Designing a minibinder for the stress response protein NhaX

The starting design is a 63-residue minibinder that lays its third strand alongside a strand of the bacterial protein NhaX and rests its helix on the neighbouring surface.

Target sequence: MYKNILIPTDGSEFCGVAAAEGIQLAKTLGATVTAVHVTLKLSVFEILDVYKPEILWSSHDAEKTQNAMAHVEEGTKVLADKFLSQVEKMANAAGVPCEKVYMPRESPAEGIIKVADRHGCDLIFMASHGRTGLAGELLGSVTKKVLAYSKIPVLVRTSRK

Starting design: MSRRRITATRTGDRMIITITLDDGDAESEVVIVVNGDADEEEMMRLAELMVRIVRALARARRR

Backbone model:
């Protein structure tokens, strides 16, 4: 029987609803939950784009650039803990053991797969974005990539009209 | 009233299991994707998982 379910979260309300469903499944299975949040590696150019006007006027101000990078990275860590703690709180309320895992500087799909392997997960429970609009796209780009490369079963919770 | 459907298809290296519960105005769907060939042990685990999902979907719609 499945014993450790990986539940990715991006902090959105949709992911929160899916996480609650995944926790209830884990409870039914007698499984533990590994909650994961993956953040992209920000390139120097992406950080400079946020602070570009200031940095361009001070081409030799490496300290300001480094401080901006550190500030963004710290904010990302704080948000990651917030998102993971929301899942943990739901798991605790349901009596389901939950481990929080933050994977920084990684492609989201690759980070999800790496965490599943490293933590001995045997099932991935993912939300699709449940989009019921005219676009007709059932799965987000991260979910599609996880489905393509995962070595363990991937359960996707969708909504259809 | 409610309708349950389970389908399993193989497309290339991928097995796709779709579980649907339609209770009138709402439809719940869960999709399980398995890459590569599942051995006998994994097939048994998947079978139990499908039973648990069907029960969970039916229970969520119970009044």
């Amino acid at each position: 029987m499945y014993k450790n379910i990986l539940i990715p979260t991006d902090g959105s309300e949709f992911c929160g609803v899916a996480a609650a469903e995944g926790i209830q499944l884990a409870k039914t299975l007698g499984a533990t939950v590994t909650a994961v949040h993956v953040t992209l590696k920000l390139s120097v150019f992406e950080i400079l784009d946020v602070y570009k006007p200031e940095i361009l006027w001070s081409s030799h101000d490496a300290e300001k650039t480094q401080n901006a990078m550190a500030h963004v990275e710290e904010g990302t860590k704080v948000l990651a803990d917030k998102f993971l703690s929301q899942v943990e709180k739901m798991a605790n309320a349901a009596g389901v053991p939950c481990e929080k895992v933050y994977m920084p500087r990684e492609s989201p799909a690759e980070g999800i797969i790496k965490v599943a392997d490293r933590h001995g997960c045997d099932l991935i429970f993912m939300a699709s974005h449940g989009r019921t609009g005219l676009a007709g796209e059932l799965l987000g780009s991260v979910t599609k990539k996880v489905l393509a490369y995962s070595k363990i079963p991937v359960l996707v919770r969708t909504s259809r009209k | 009233m409610s309708r349950r459907r389970i389908t399993a298809t193989r497309t290339g290296d991928r097995m796709i299991i779709t579980i649907t519960l339609d209770d009138g105005d709402a439809e719940s769907e869960v999709v399980i994707v398995v890459n590569g060939d599942a051995d006998e042990e994994e097939m048994m685990r998947l079978a139990e998982l499908m039973v648990r999902i069907v029960r969970a979907l039916a229970r969520a719609r119970r009044r």

Binder Glu29, Val31 and Val33 pair through their backbones with the target's Thr158, Val156 and Val154, while the helix covers the target's Tyr2, Leu25, Leu29 and Leu123. All structures and binding changes here are computed, and none has been checked by experiment. Each step makes substitutions in the binder and is compared with the parent sequence, the best design so far.

Does arginine 52 to lysine reduce binding to the target?

Result: Yes, it is predicted to reduce it. Lysine still touches the target's Thr28 and Leu29 but loses arginine's hydrogen bond to the Thr28 backbone. Positive charge alone seems insufficient at this helix position.

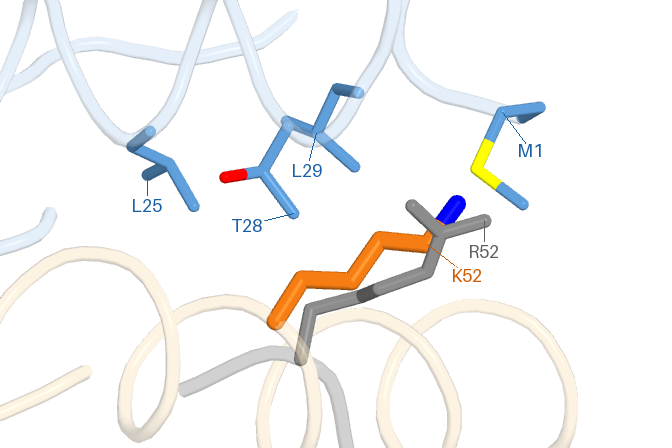
Arginine 52 to lysine near target Leu25, Thr28 and Leu29, with the old side chain gray, the new one orange and target residues blue. Dashes in these pictures mark polar contacts in a single prediction; a bond that most other predictions lack is treated as absent in the text.

What verdict describes the binding consequence of glutamate 29 to serine with asparagine 35 to isoleucine?

Result: None, as predicted. Serine keeps the strand pairing but gives up a salt bridge to target Arg160. Isoleucine trades hydrogen bonds to the backbone of target Leu147 and Ser150 for contact with Ser150, Lys151 and Ile152, which may compensate.

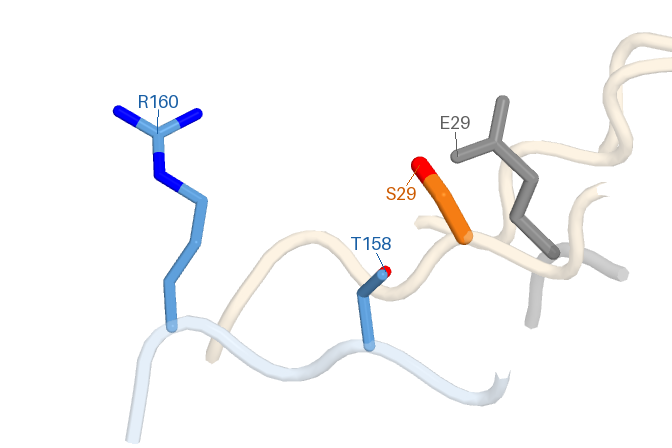
Glutamate 29 to serine beside target Thr158 and Arg160.

Can valine 34 to isoleucine with arginine 52 to histidine be regarded as beneficial?

Result: No, the pair is predicted to be inconsequential. Isoleucine meets target Pro153 as valine does. Histidine, unlike lysine, keeps the hydrogen bond to the backbone of target Thr28, suggesting that this bond matters more than charge.

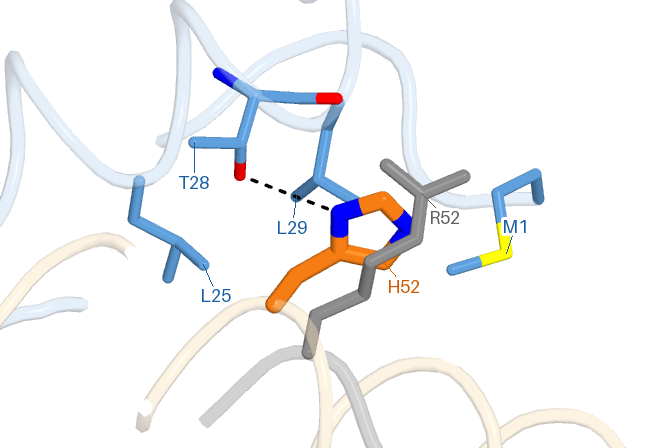
Arginine 52 to histidine near target Leu25, Thr28 and Leu29.

Do arginine 14 to tryptophan and leucine 49 to tyrosine make a better, worse or equivalent binder?

Result: A worse binder is predicted, with no reliable placement on the target. In the parent, Arg14 hydrogen-bonds to the backbone of target Leu147, and Leu49 nestles among target Tyr2, Leu25, Leu29 and Leu123. Either new ring could be too bulky.

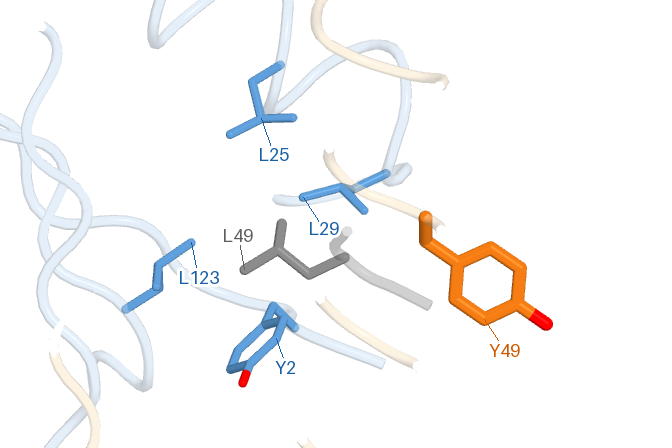
Leucine 49 to tyrosine, overlaid on the parent's pose, among target Tyr2, Leu25, Leu29 and Leu123.

Could valine 30 to glutamate cost the binder some of its grip?

Result: No, the modelled grip stays as before. Glutamate retains the contact with target Leu155 and forms a salt bridge with Arg157, but also approaches the target's negatively charged Glu21. Attraction and repulsion may cancel.

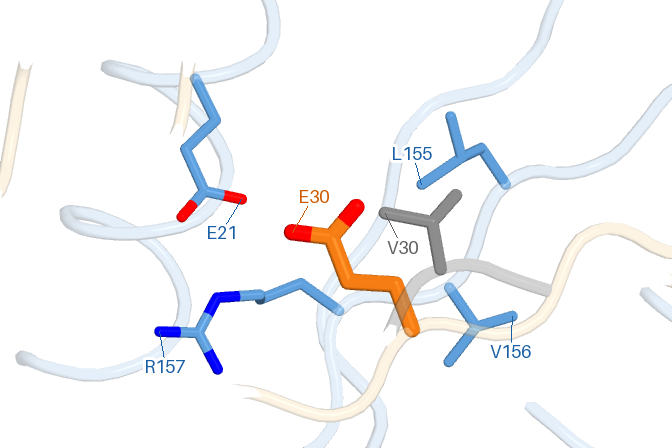
Valine 30 to glutamate near target Glu21, Leu155 and Arg157.

Does changing both valine 33 and valine 34 to methionine reduce binding?

Result: No, predicted binding holds. Met33 keeps the contact with target Leu147 and the backbone pairing with Val154, and Met34 still meets target Pro153. These strand positions appear to accept longer hydrophobic side chains without profiting from them.

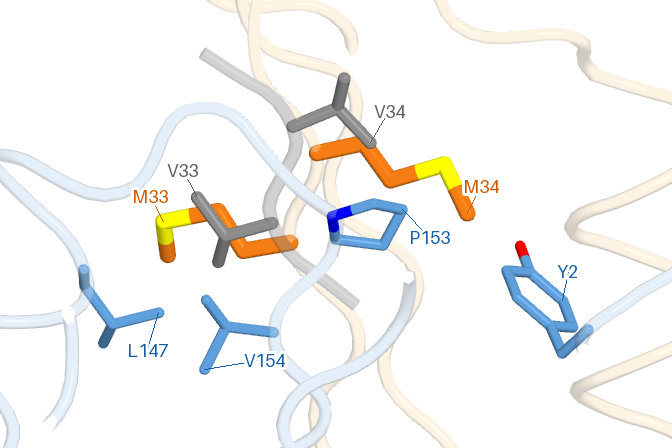
Valine 33 and valine 34 to methionine near target Leu147, Pro153 and Val154.

What follows from glutamate 29 to glutamine with glutamate 48 to tyrosine?

Result: Decline, by prediction, and the bound arrangement becomes uncertain. Glutamine cannot reproduce Glu29's salt bridge to target Arg160, while tyrosine puts a ring where Glu48 touches target Met1. Since the bridge is also lost harmlessly in the serine variant, its absence is an unlikely full explanation.

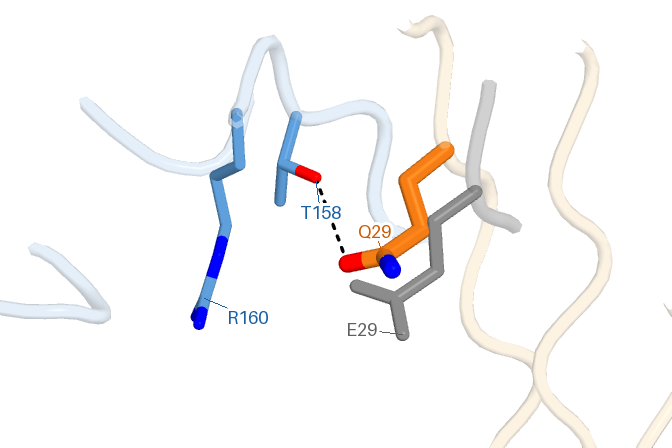
Glutamate 29 to glutamine beside target Thr158 and Arg160.

Is glutamate 29 to serine, on its own, beneficial for engaging the target?

Result: No, it is computed to be inconsequential. Serine preserves the hydrogen bonding to target Thr158 and drops the Arg160 salt bridge, which therefore looks dispensable.

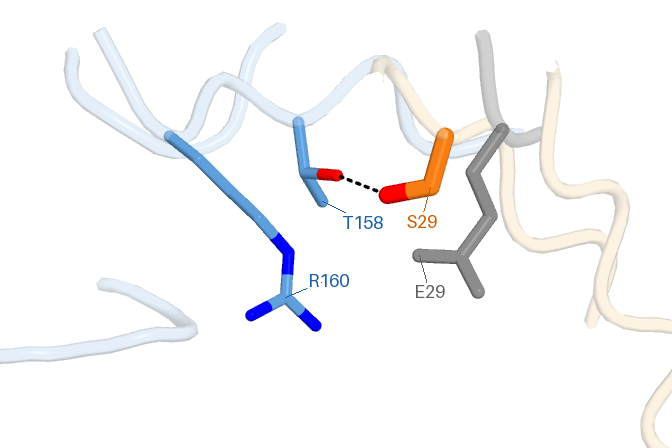
Glutamate 29 to serine alone, beside target Thr158 and Arg160.

Is the binder better, worse or equivalent with arginine 14 to valine and glutamate 27 to serine?

Result: Equivalent, in the prediction. Valine gives up the hydrogen bond to the backbone of target Leu147, and residue 27 only grazes target Lys161 either way. Neither original side chain seems essential.

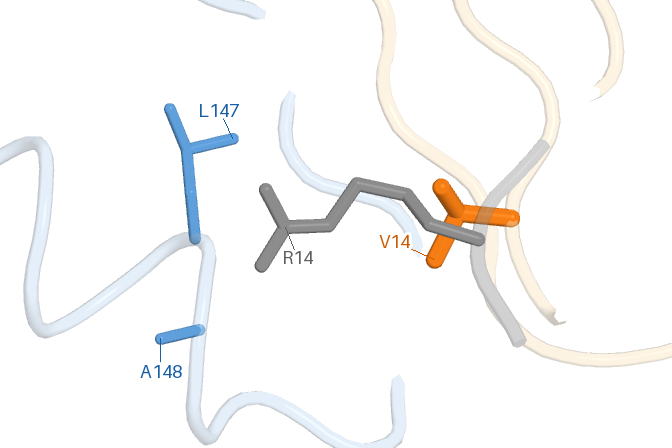
Arginine 14 to valine near target Leu147 and Ala148.

Could valine 31 to methionine loosen the binder's grip?

Result: No, the predicted grip is about the same. Both residues pair with target Val156 through the backbone, an interaction that needs no particular side chain.

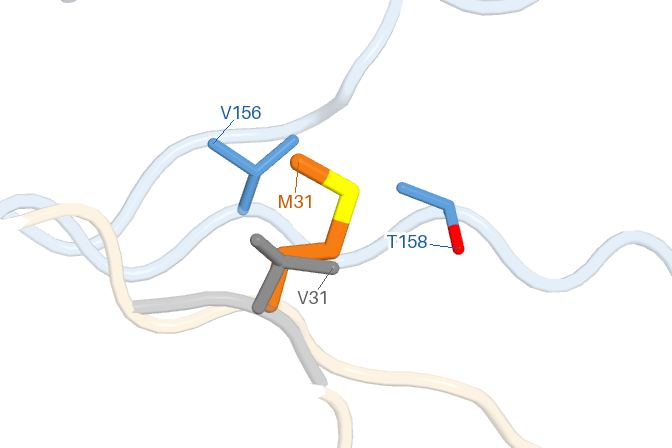
Valine 31 to methionine near target Val156 and Thr158.

Does leucine 57 to tyrosine reduce binding?

Result: No, it greatly increases predicted binding, and this variant becomes the parent sequence. Leucine makes no lasting contact, whereas tyrosine lies against the target's Ala20, Glu21 and Gln24 and hydrogen-bonds to the Ala20 backbone. Its longer reach probably anchors the far end of the binder helix to a target helix.

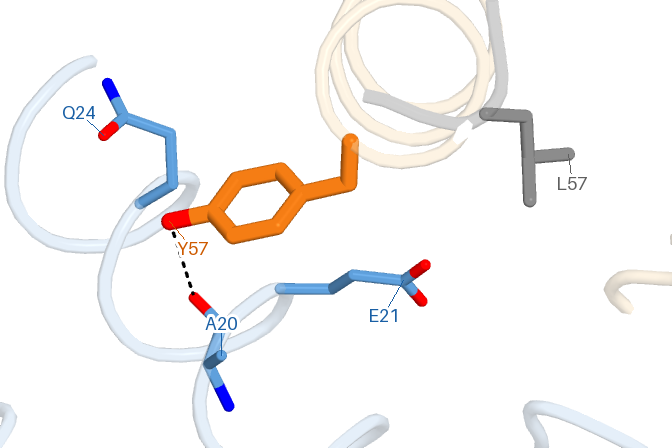
Leucine 57 to tyrosine beside target Ala20, Glu21 and Gln24, with the old binder overlaid on the new pose.

Which verdict sums up the effect of methionine 50 to alanine?

Result: Decline, and a large one in the prediction. In the current parent, Met50 reaches from the helix to the target's Leu25, Phe125 and Leu155. Alanine reaches none of them and the binder repositions, suggesting that filling this hydrophobic patch holds the helix in place.

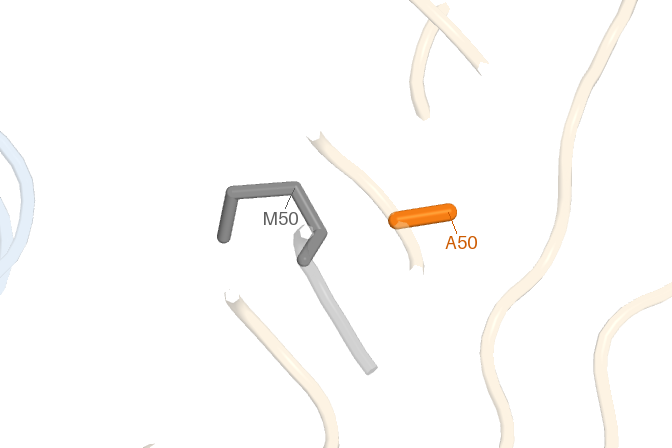
Methionine 50 to alanine, with the old binder overlaid on the new pose.

Can arginine 14 to leucine with leucine 46 to valine be considered beneficial?

Result: No, the pair is predicted to be detrimental. Leu14 gains a fuller contact with target Leu147, but the shorter Val46 loses target Leu123 while keeping Tyr2 and Leu25. The binder moves, and Glu29's backbone pairing with target Thr158 breaks. Shortening residue 46 is a plausible cause, though it is not tested alone.

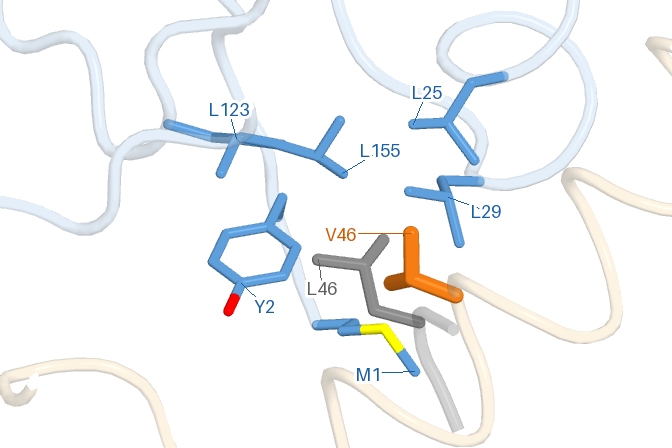
Leucine 46 to valine near target Tyr2, Leu25 and Leu123.

Does tyrosine 57 to tryptophan give a better, worse or equivalent binder?

Result: A worse binder, as modelled. Tryptophan loses tyrosine's contacts with target Ala20, Glu21 and Gln24, and the binder settles differently, with Leu46 and Met50 leaving target Leu25. The site seems to favor tyrosine's shape and hydroxyl over aromatic bulk as such.

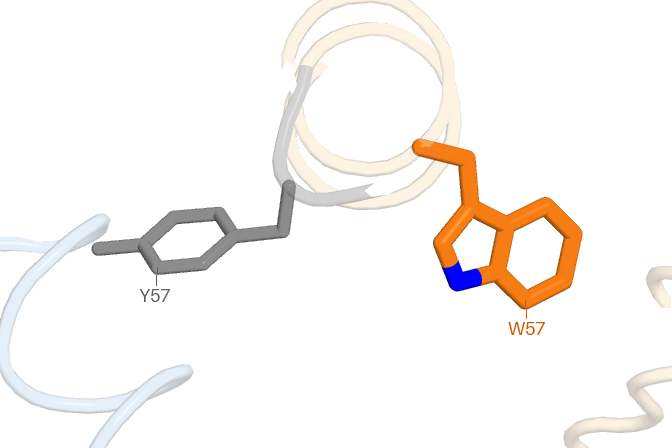
Tyrosine 57 to tryptophan, with the old binder overlaid on the new pose.

Could glutamate 29 to threonine with isoleucine 32 to leucine cost the binder some grip?

Result: Yes, the predicted grip loosens greatly. Threonine drops a hydrogen bond to target Thr158 but keeps the backbone pairing, and leucine still touches target Leu155. Such modest contact changes do not explain the size of the loss.

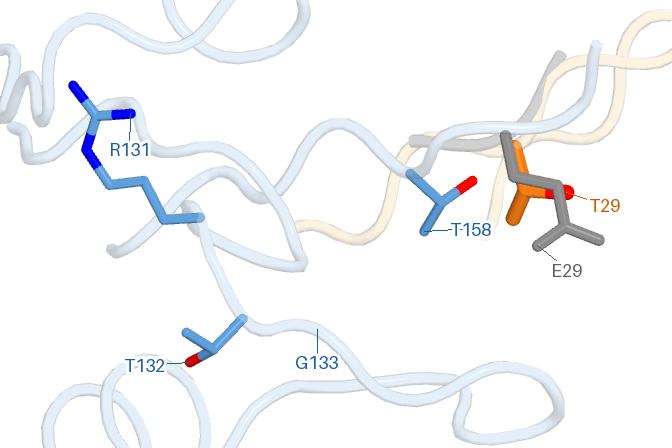
Glutamate 29 to threonine near target Arg131, Thr132, Gly133 and Thr158.

Does arginine 14 to glutamate with valine 31 to methionine reduce binding?

Result: Yes, predicted binding falls sharply. Residue 14 only brushes target Leu147 before and after, while Met31 keeps its pairing with target Val156 and adds side-chain contact with Val156 and Leu139. The contacts offer no clear reason. Met31 is neutral in the earlier parent, which casts suspicion on the charge reversal without isolating it.

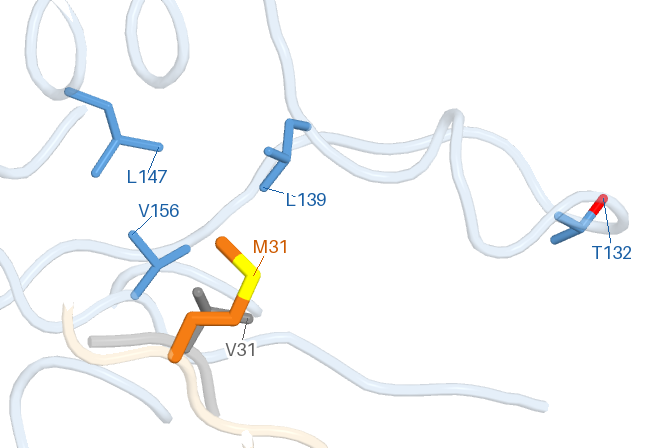
Valine 31 to methionine near target Thr132, Leu139, Leu147 and Val156.

What verdict captures the effect of arginine 5 to leucine with leucine 46 to arginine?

Result: Decline, predicted to be large. Residue 5 stays off the interface. Arg46 abandons the target's Tyr2, Leu25 and Leu123 for Met1, the binder is displaced, and Glu29 loses its pairing with target Thr158. A charge probably suits this hydrophobic patch poorly, though the two substitutions are not separated.

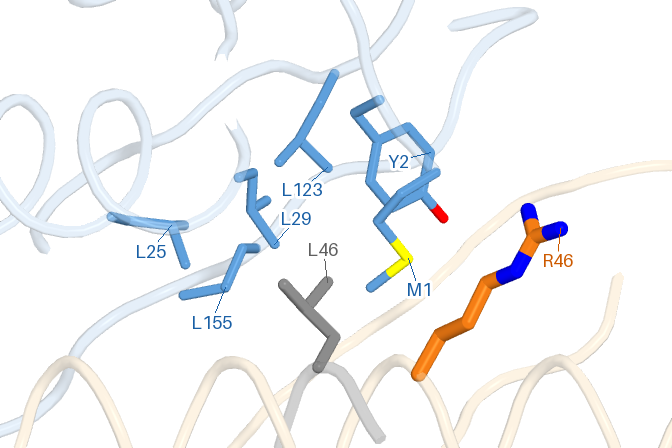
Leucine 46 to arginine near target Met1, Tyr2, Leu25 and Leu123.

Can alanine 8 to valine with serine 28 to valine be regarded as beneficial?

Result: Yes, the pair is predicted to be beneficial, and both carry forward into the parent sequence. Neither valine keeps a contact with the target, and Ser28 only skims target Arg157, but binder Met50 and Val54 now meet target Glu21. Valine favors strands, so the substitutions may act indirectly by steadying the binder's sheet.

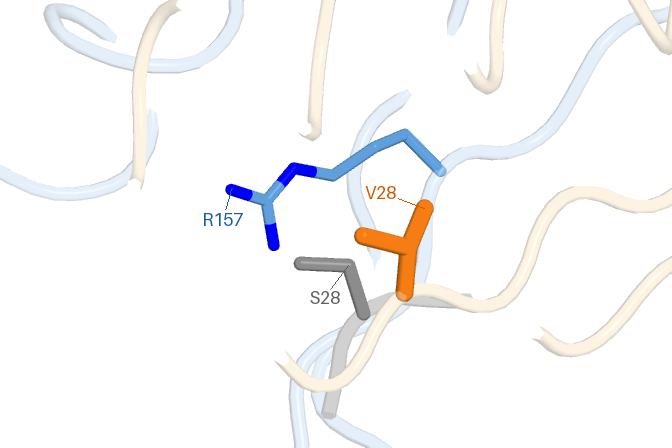
Serine 28 to valine near target Arg157.

Do valine 30 to threonine and valine 31 to alanine leave a better, worse or equivalent binder?

Result: A much worse binder is predicted. Thr30 still touches target Leu155 and Ala31 still pairs with target Val156, so the contacts do not account for it. Alanine's weaker preference for strands, or a hydroxyl beside a hydrophobic surface, could contribute.

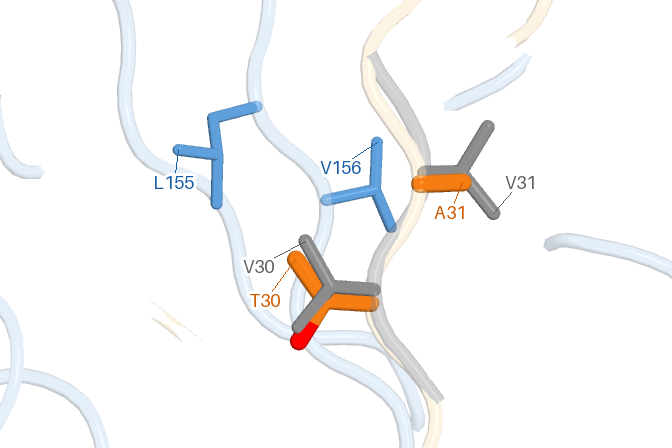
Valine 30 to threonine and valine 31 to alanine beside target Leu155 and Val156.

The best design overall combines leucine 57 to tyrosine, alanine 8 to valine and serine 28 to valine. It is predicted to bind far better than the start, with a confidently modelled interface.

Final design: MSRRRITVTRTGDRMIITITLDDGDAEVEVVIVVNGDADEEEMMRLAELMVRIVRAYARARRR

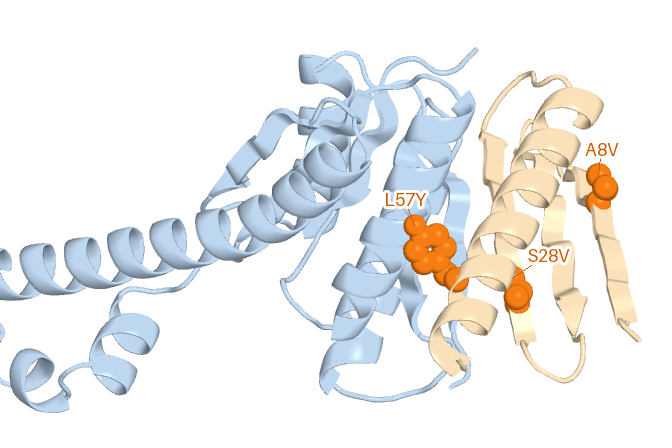
The final complex, with the target pale blue, the binder pale orange and side chains that differ from the start as orange spheres.

The predictions favor a binder whose residues 29, 31 and 33 pair with the target's Thr158, Val156 and Val154. Binder Val30 and Ile32 cover target Leu155, with hydrophobic side chains at 33 and 34 against target Leu147 and Pro153. Valines at binder positions 8 and 28 are favored together, while extra salt bridges bring no evident reward.

On the binder helix, the predictions favor leucines at 46 and 49 and methionine at 50, spanning the target's Tyr2, Leu25, Leu29, Leu123, Phe125 and Leu155. Tyrosine at 57 gives the clearest gain, and its ring stays against target Ala20, Glu21 and Gln24 in the final design, although its hydrogen bond no longer appears.

They argue against alanine at binder position 50, tryptophan at 57 and, in the starting design, lysine at 52. On evidence from paired substitutions only, they also discourage shortening or charging residue 46, tyrosine at 49, glutamate at 14 and casual changes along residues 29 to 32, where even similar side chains can accompany a large predicted loss.